# Editing a minibinder against a DinB family protein

The target is a DinB family protein from Spirochaetales, or possibly one domain of it: MNAKELLITFAKYNEEADKAVVAILDKLSNEDREKNRKSYYGSLSSLARHALGGAYFFLTMFKEATAKNAAAQKALAPLAKVEIIEAKKITGDQWKKVTEGIKITDKAYVNFVSALTDKDLEAPIKLDWYGGKPASVPLYFMLQQLTAHGTHHRGQISQILDSLKIDNDYSGVSVKFLSK

The starting binder has 66 residues: SQRTIFIAMLIFVMYQAAEDIKENAKNFKKGKDPDDFTDEAFRRFLNRVYREYYNRILAIVKFLLS

Predicted structure:
Amino acid sequence: MNAKELLITFAKYNEEADKAVVAILDKLSNEDREKNRKSYYGSLSSLARHALGGAYFFLTMFKEATAKNAAAQKALAPLAKVEIIEAKKITGDQWKKVTEGIKITDKAYVNFVSALTDKDLEAPIKLDWYGGKPASVPLYFMLQQLTAHGTHHRGQISQILDSLKIDNDYSGVSVKFLSK
Amino acid sequence: SQRTIFIAMLIFVMYQAAEDIKENAKNFKKGKDPDDFTDEAFRRFLNRVYREYYNRILAIVKFLLS
């Protein structure tokens, strides 16, 4: 297994973990998803929407950094269908758009990583919004940042689900992809 | 080199795991009733977050040792 194959495996894990979390959240009423839990982002819905927005933002950065890779650009084309909803509260119909956005974004991420060359992994990502002086890091570093962002917000969701006594051990699903 | 990439990935994952566990631990008490904030609940939360990072670390290490 080379570094690209492992990064593909991490992207696939991210997709399956998000599917598991969405399946749990879909079983809740819209009222329960929108209820202010006094968490960092307020509600389960807000956490899921922030996780989607962050992943979407990372992929737009990666798209720019890989402009000369036509297969990578094609892999990200479905992002045009993703609707980012910035309302304080959303409806059940809007929640369906959020979950479709998560599905599209996570699949696009898997396909994007799969389309990269080994040279692309070293492509510089410009980080002028991380504060201080402008910095540049290789794409393989930022691919891990996207996956870690997902893990972080799934952890925040898991804290709320624990307080609601809802089974949420979706980390076990990932063992199939990462323990191989 | 591939080894250099894997070492950088390992360092990154370990650093992020530490930062995420610290941040999530700080937020663990927010909005919870005191009776729901137990050592067992906190240990279950840490185990889930840590398991996701642990599995990534394990995958990287298995390659480095192969």
């Amino acid at each position: 297994m080379n570094a690209k194959e492992l990064l593909i495996t991490f992207a696939k894990y991210n997709e399956e973990a998000d599917k598991a979390v969405v399946a749990i959240l879909d079983k809740l009423s819209n009222e329960d998803r929108e209820k202010n839990r006094k968490s960092y982002y307020g509600s389960l819905s807000s956490l899921a929407r922030h996780a989607l927005g962050g992943a979407y933002f990372f992929l737009t950065m990666f798209k720019e950094a890989t402009a000369k890779n036509a297969a990578a650009q094609k892999a990200l084309a479905p992002l045009a269908k993703v609707e980012i909803i910035e309302a304080k509260k959303i409806t059940g119909d809007q929640w369906k758009k959020v979950t479709e956005g998560i599905k599209i974004t996570d699949k696009a991420y898997v396909n994007f990583v799969s389309a990269l060359t080994d040279k692309d992994l070293e492509a510089p990502i410009k980080l002028d919004w991380y504060g201080g002086k402008p910095a540049s890091v290789p794409l393989y570093f930022m691919l891990q940042q996207l996956t870690a962002h997902g893990t972080h917000h799934r952890g925040q969701i898991s804290q709320i689900l624990d307080s609601l006594k809802i089974d949420n051990d979706y980390s076990g699903v990932s063992v199939k992809f990462l323990s191989k | 080199s591939q080894r250099t990439i894997f070492i950088a990935m390992l360092i990154f994952v370990m650093y992020q795991a530490a930062e995420d566990i610290k941040e999530n631990a700080k937020n663990f008490k927010k909005g919870k009733d005191p009776d729901d904030f137990t050592d067992e609940a906190f240990r279950r939360f840490l185990n889930r977050v840590y398991r996701e990072y642990y599995n990534r670390i394990l995958a990287i290490v298995k390659f480095l040792l192969s």

The site is mostly helical, taking in the target's N-terminal helix, the stretch from Tyr140 to Ser163, and residues near the C terminus. All structures and effects on binding here come from computation, not experiment. Each variant makes two edits to the binder and is compared with the working design, the best so far.

## Asn24Leu and Phe63Ala

The starting binder cannot be placed reliably on the target, so its contacts are unknown. What do Asn24Leu in helix 1 and Phe63Ala in helix 2 do?

Predicted binding is stronger, and this becomes the working design. Leu24 lies against target His152, Gly155 and Gln156, with a backbone hydrogen bond to Gln159, while Ala63 only grazes target Met1 and Leu6. Leucine may supply a nonpolar anchor, though either edit could contribute.

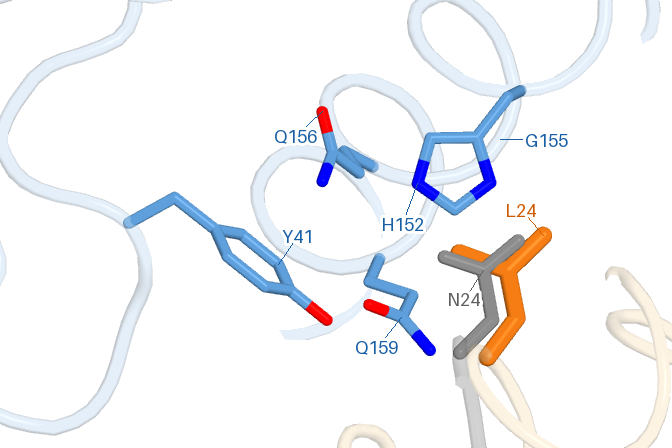
Asn24Leu near target His152, Gly155 and Gln156, with the old side chain gray, the new orange and the target blue. Throughout, dashed lines are the polar contacts of just the one model drawn; the text counts only contacts that most of the models share.

## Ile5Ala and Glu52Asp

Ile5 rests on target Ala3 and Tyr140, while Glu52 bonds to target Tyr13 and forms a salt bridge with Arg154. Can both be shortened?

The pair is computed to be very unfavorable, and no reliable pose remains. Aspartate may fall short of its partners, and alanine offers less packing surface.

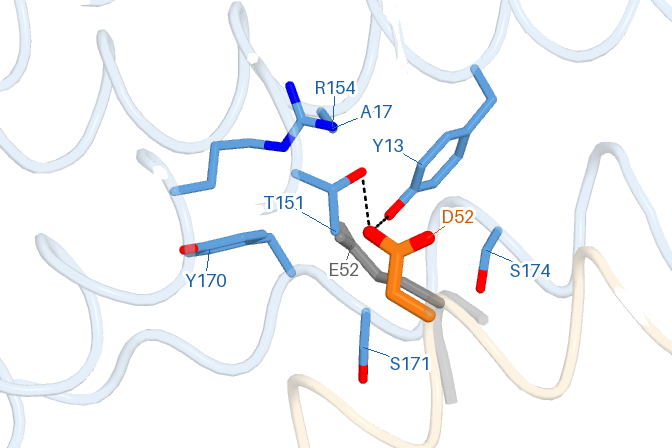
Glu52Asp near target Tyr13 and Arg154.

## Phe12Arg and Asn27Arg

Phe12 contacts target Phe141, Gln144, Gln145 and Ala148, and Asn27 hydrogen-bonds to target Tyr41. What if both become arginine?

Predicted binding is far weaker, with the binder's placement uncertain. A flexible, charged chain is plausibly a poor substitute for the well-packed ring.

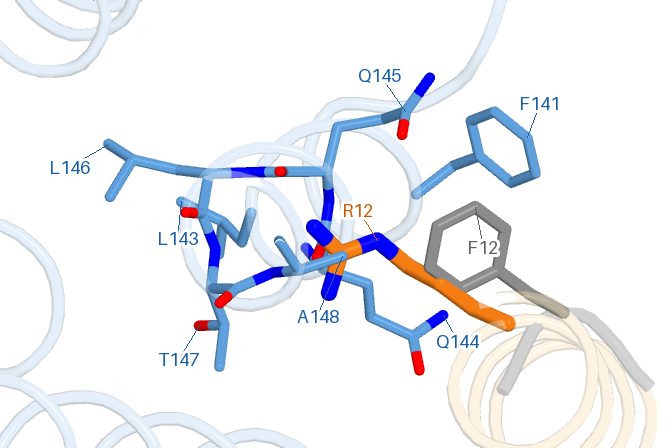
Phe12Arg, overlaid on the earlier pose, near target Phe141, Gln144 and Gln145.

## Asp20Ser and Arg56Met

Asp20 leans on target His152, while Arg56 touches target Phe10 and Thr147 and hydrogen-bonds to Thr151. What follows from removing both charges?

The edits are predicted to stabilize the complex greatly and are kept. Ser20 hydrogen-bonds to target His152, and Met56 packs against Phe10 and Thr151. Binder Gln16 and Glu23 gain hydrogen bonds to target Gln145 and His152. Methionine probably suits the aromatic neighbor without burying a charge, but the credit cannot be divided.

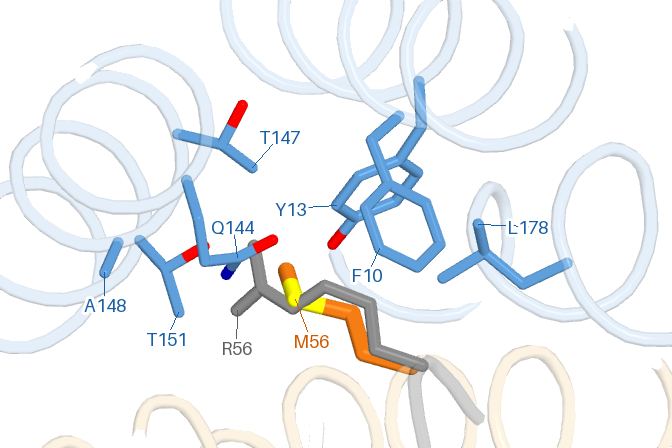
Arg56Met near target Phe10 and Thr151.

## Leu24Lys and Arg51Tyr

Leu24 covers target His152, Gly155 and Gln156, and Arg51 touches target Ser171. How do lysine and tyrosine compare?

Predicted binding is much weaker. Lys24 hydrogen-bonds to target His152, but binder Ser20 and Glu23 stop packing there, and Tyr51 scarcely reaches target Ser174. A charge at 24 may disturb this cluster.

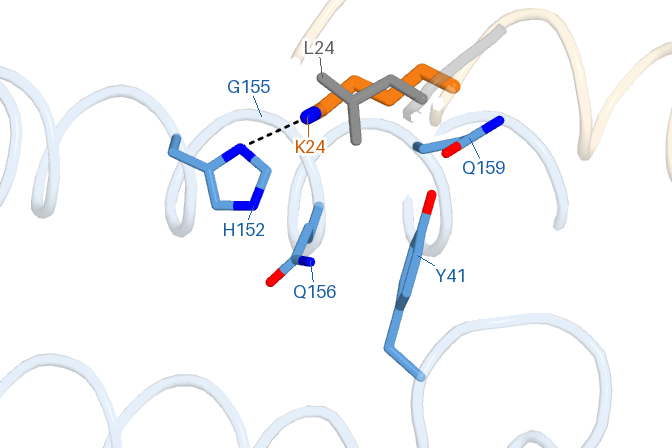
Leu24Lys near target His152 and Gln156.

## Lys30Glu and Phe45Met

Lys30 has no lasting contact, whereas Phe45 spans target Gly155, Ser158 and Gln159. Does editing them matter?

Predicted binding is about the same, so the working design stays. Glu30 brushes target Tyr40, and Met45 retains only Gln159. Binder Phe37 now meets that glutamine too, perhaps compensating.

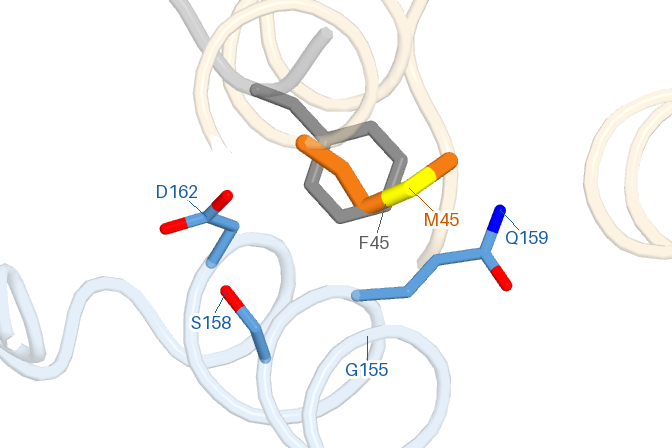
Phe45Met near target Ser158 and Gln159.

## Phe6Ile and Glu23Thr

Phe6 sits on target Asn2, Ala3 and Leu6, and Glu23 hydrogen-bonds to target His152 and Gln156. Will smaller side chains serve?

The pair is computed to be neutral and is not kept. Ile6 has the same partners, and Thr23 touches target His152 without either bond, suggesting those bonds are dispensable.

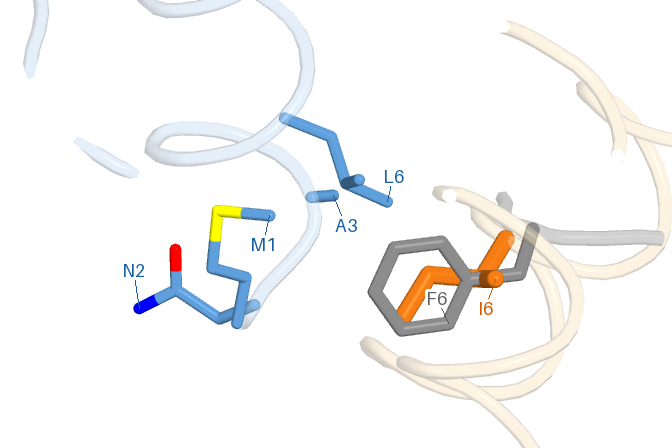
Phe6Ile near target Asn2, Ala3 and Leu6.

## Phe6Trp and Glu52Arg

Phe6 meets the target's N terminus, while Glu52 bonds to target Tyr13, Tyr170 and Arg154. What about a larger ring and a reversed charge?

They are predicted to destabilize the complex severely, leaving no dependable pose. Arg52 would likely repel target Arg154, and tryptophan may add crowding.

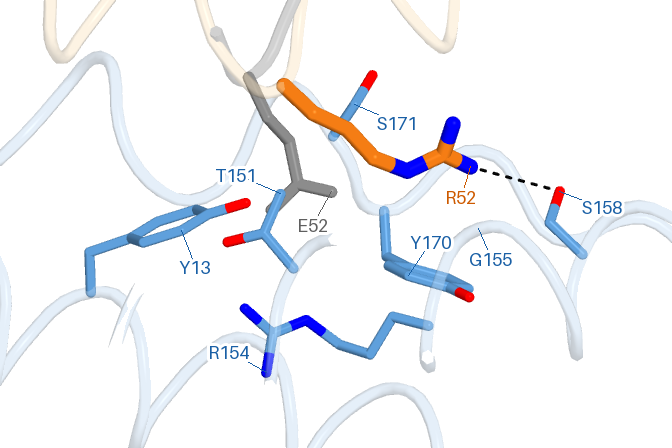
Glu52Arg near target Tyr13, Arg154 and Tyr170.

## Ile5Met and Glu52Lys

Ile5 touches target Ala3 and Tyr140, and Glu52 holds its polar network. How do methionine and lysine fare?

Predicted binding is weaker. Met5 additionally reaches target Leu121 and Glu122, but Lys52 keeps only a contact with Thr151. Together, the substitutions at 52 suggest that glutamate's length and charge both matter.

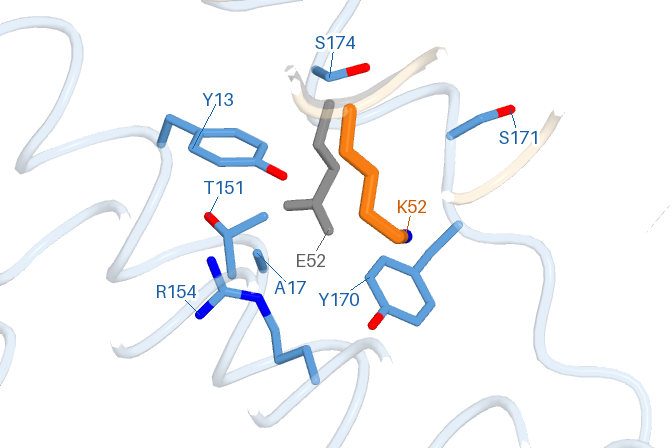
Glu52Lys near target Tyr13, Thr151 and Arg154.

## Ile5Leu and Ile60Glu

Ile5 lies on target Ala3 and Tyr140, and Ile60 on target Leu6 and Phe10. What happens when both are replaced?

The variant is computed to be strongly unfavorable. Both positions keep their partners, but binder Met9 and Ala59 lose target Phe10. A carboxylate against this greasy patch is the likelier cause.

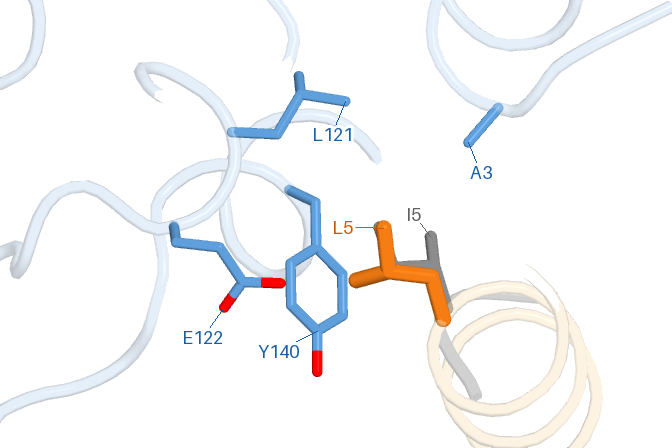
Ile5Leu near target Ala3 and Tyr140.

## Phe37Leu and Ile60Val

Phe37, in the binder's loop, has no persistent contact, while Ile60 meets target Leu6 and Phe10. What does trimming them do?

Predicted binding hardly changes, and the edits are dropped. Leu37 stays clear of the target, and Val60 keeps both partners, presumably a tolerable swap because it remains nonpolar.

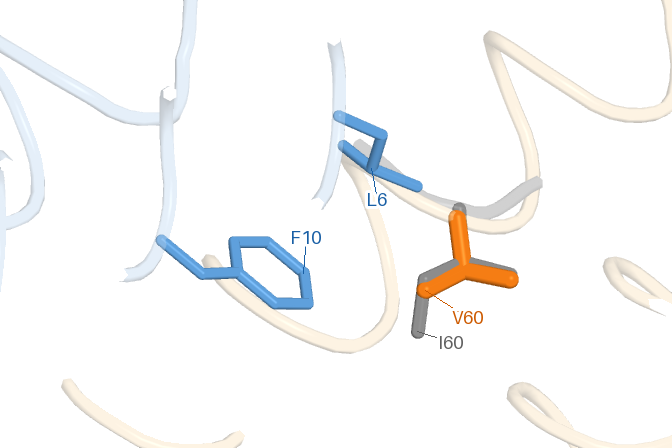
Ile60Val near target Leu6 and Phe10.

## Arg51Ser and Asn55Met

Arg51 touches target Ser171, and Asn55 hydrogen-bonds to target Ser174 beside Leu178. How does the complex respond to serine and methionine?

The pair is predicted to destabilize it. Met55 adds packing with target Val175 but forfeits the hydrogen bond, and Ser51 makes only glancing contact. Binder Glu23 also loses its bonds. The extra packing apparently cannot offset the losses.

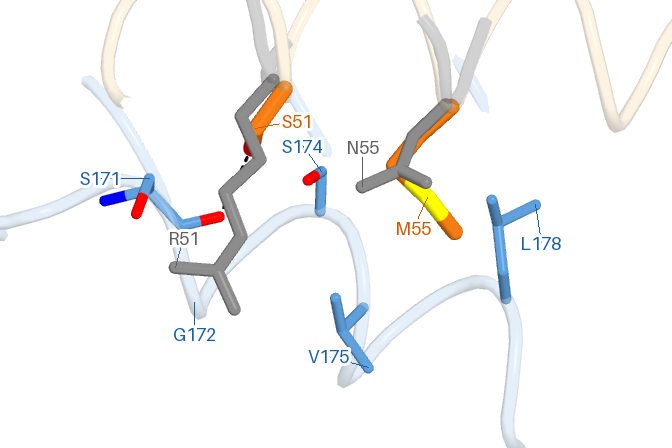
Arg51Ser and Asn55Met near target Ser171, Ser174 and Leu178.

## Ser20Asn and Phe28His

Ser20 hydrogen-bonds to target His152, and Phe28 skims target Gln159. What do asparagine and histidine bring?

Predicted binding is weaker. Asn20 keeps the bond, His28 has no stable partner, and binder Gln16 and Glu23 lose contacts even as the loop gains some. The larger residue at 20 may nudge helix 1.

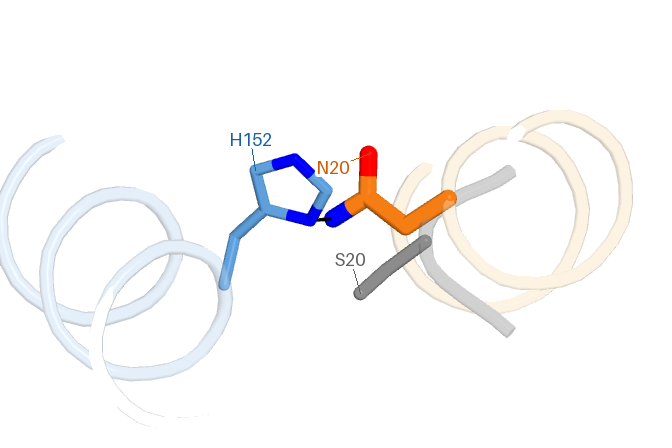
Ser20Asn near target His152.

## Leu24Ala and Ala63Ile

Leu24 packs against target His152, Gly155 and Gln156, while Ala63 grazes target Met1 and Leu6. Can bulk move from one to the other?

The exchange is computed to be highly unfavorable. Ile63 packs against both its neighbors, but Ala24 retains just the backbone bond to target Gln159. Losing leucine's surface probably loosens helix 1.

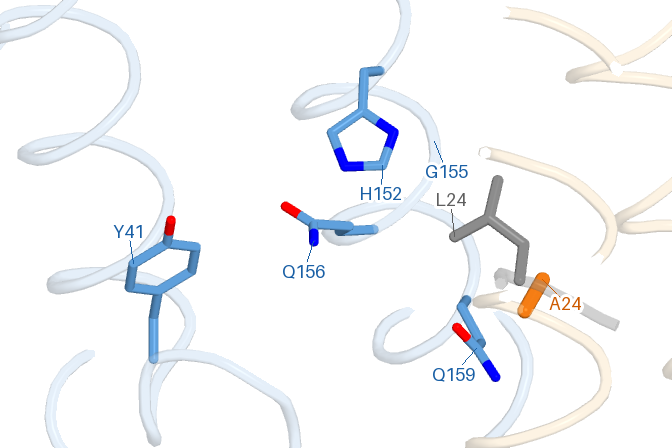
Leu24Ala near target His152, Gly155 and Gln159.

## Ala8Pro and Phe28Trp

Ala8 rests on target Tyr140, and Phe28 skims target Gln159. What is the effect of proline and tryptophan?

Predicted binding is essentially unchanged, and neither edit is kept. Each new residue only brushes its partner. Proline usually strains a helix, and the contacts do not explain its tolerance here.

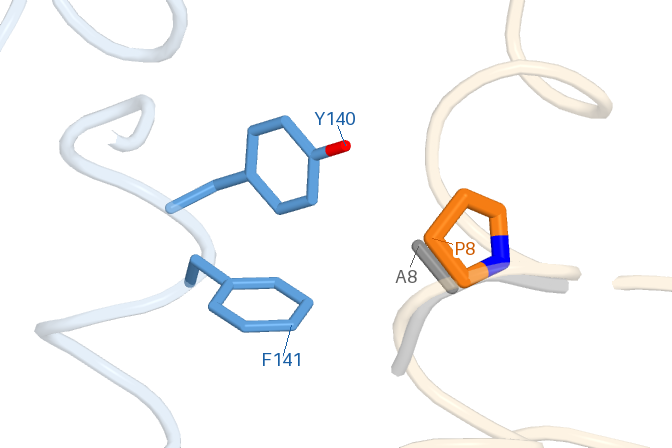
Ala8Pro near target Tyr140.

## Phe6Leu and Leu24Ile

Phe6 contacts target Asn2, Ala3 and Leu6, and Leu24 the patch around target Gly155. How do other hydrophobic residues perform?

The variant is computed to be neutral and is set aside. Position 6 keeps only target Ala3, and Ile24 keeps Gly155 and the backbone bond to Gln159. Similar nonpolar bulk at 24 seems sufficient.

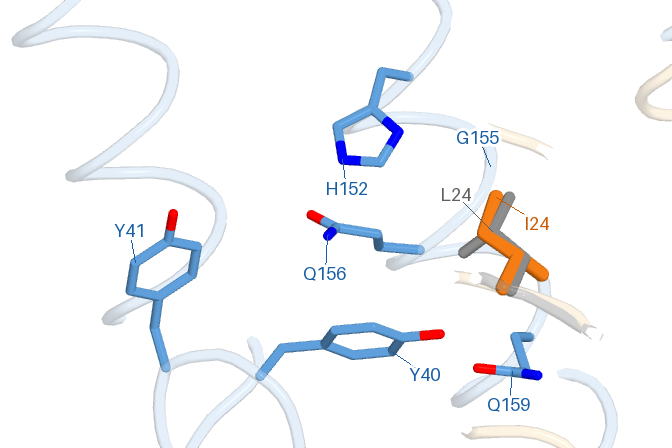
Leu24Ile near target Gly155 and Gln159.

## Phe28Tyr and Lys32His

Phe28 hardly reaches target Gln159, and Lys32, in the loop, has no steady partner. What do tyrosine and histidine change?

Predicted binding is stronger, and both edits enter the working design. Tyr28 packs against target Gln159, while His32 touches Ser163 and hydrogen-bonds to its backbone. Together they appear to extend the interface along a polar edge.

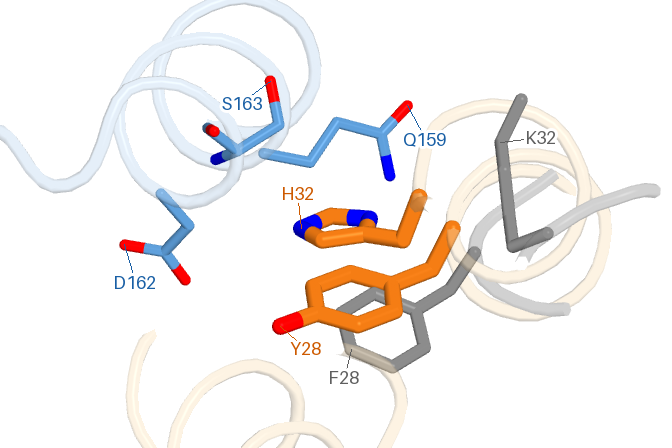
Phe28Tyr and Lys32His, with the old binder overlaid on the new pose, near target Gln159 and Ser163.

## Leu24Gln and Ala59Phe

Leu24 lies across target His152, Gly155 and Gln156, and Ala59 touches target Phe10. What comes of glutamine and phenylalanine?

These edits are predicted to destabilize the complex sharply. Gln24 hydrogen-bonds to target His152 and the Gln156 backbone but loses Gly155 and Gln159. Phe59 contacts more of the target's N-terminal helix, while binder Glu52 loses packing. Polarity at 24 or crowding at 59 could be responsible.

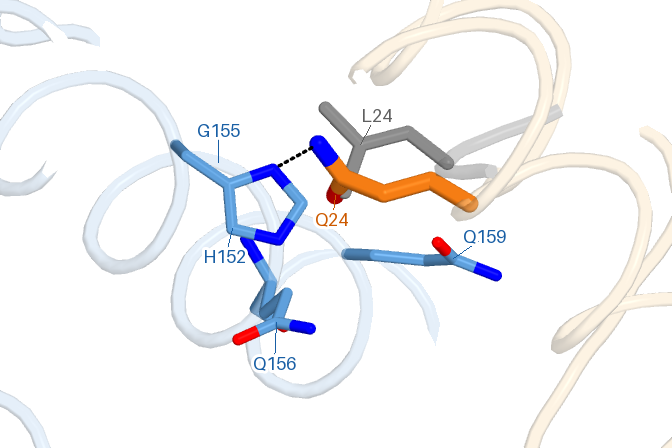
Leu24Gln near target His152 and Gln156.

## What the target wants

The best design carries Asp20Ser, Asn24Leu, Phe28Tyr, Lys32His, Arg56Met and Phe63Ala. It has a confident modelled interface and far stronger predicted binding than the start: SQRTIFIAMLIFVMYQAAESIKELAKNYKKGHDPDDFTDEAFRRFLNRVYREYYNMILAIVKALLS

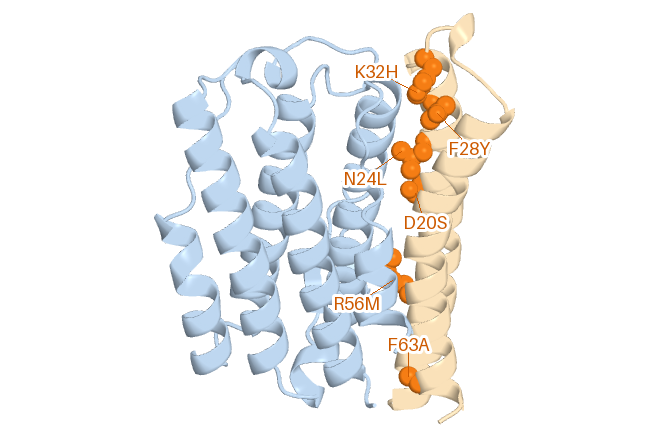
The final complex, with the target pale blue, the binder pale orange and changed side chains as orange spheres.

Because edits come in pairs, single-position preferences are inferences. In binder helix 1, the predictions favor leucine or isoleucine at 24 against target Gly155, serine at 20 beside His152, and phenylalanine at 12 against Phe141. Tyrosine at 28 and histidine at 32 suit the edge at target Gln159 and Ser163.

In helix 2, they favor nonpolar residues at 56 and 60 over target Phe10, glutamate at 52 near Tyr13 and Arg154, and asparagine at 55 bonding to Ser174. They argue against a tiny or polar residue at 24, charge at 12, 56 or 60, and a shortened or positive residue at 52. Added bulk at 59 or 63 brings more contacts, but appears only in variants with weaker predicted binding.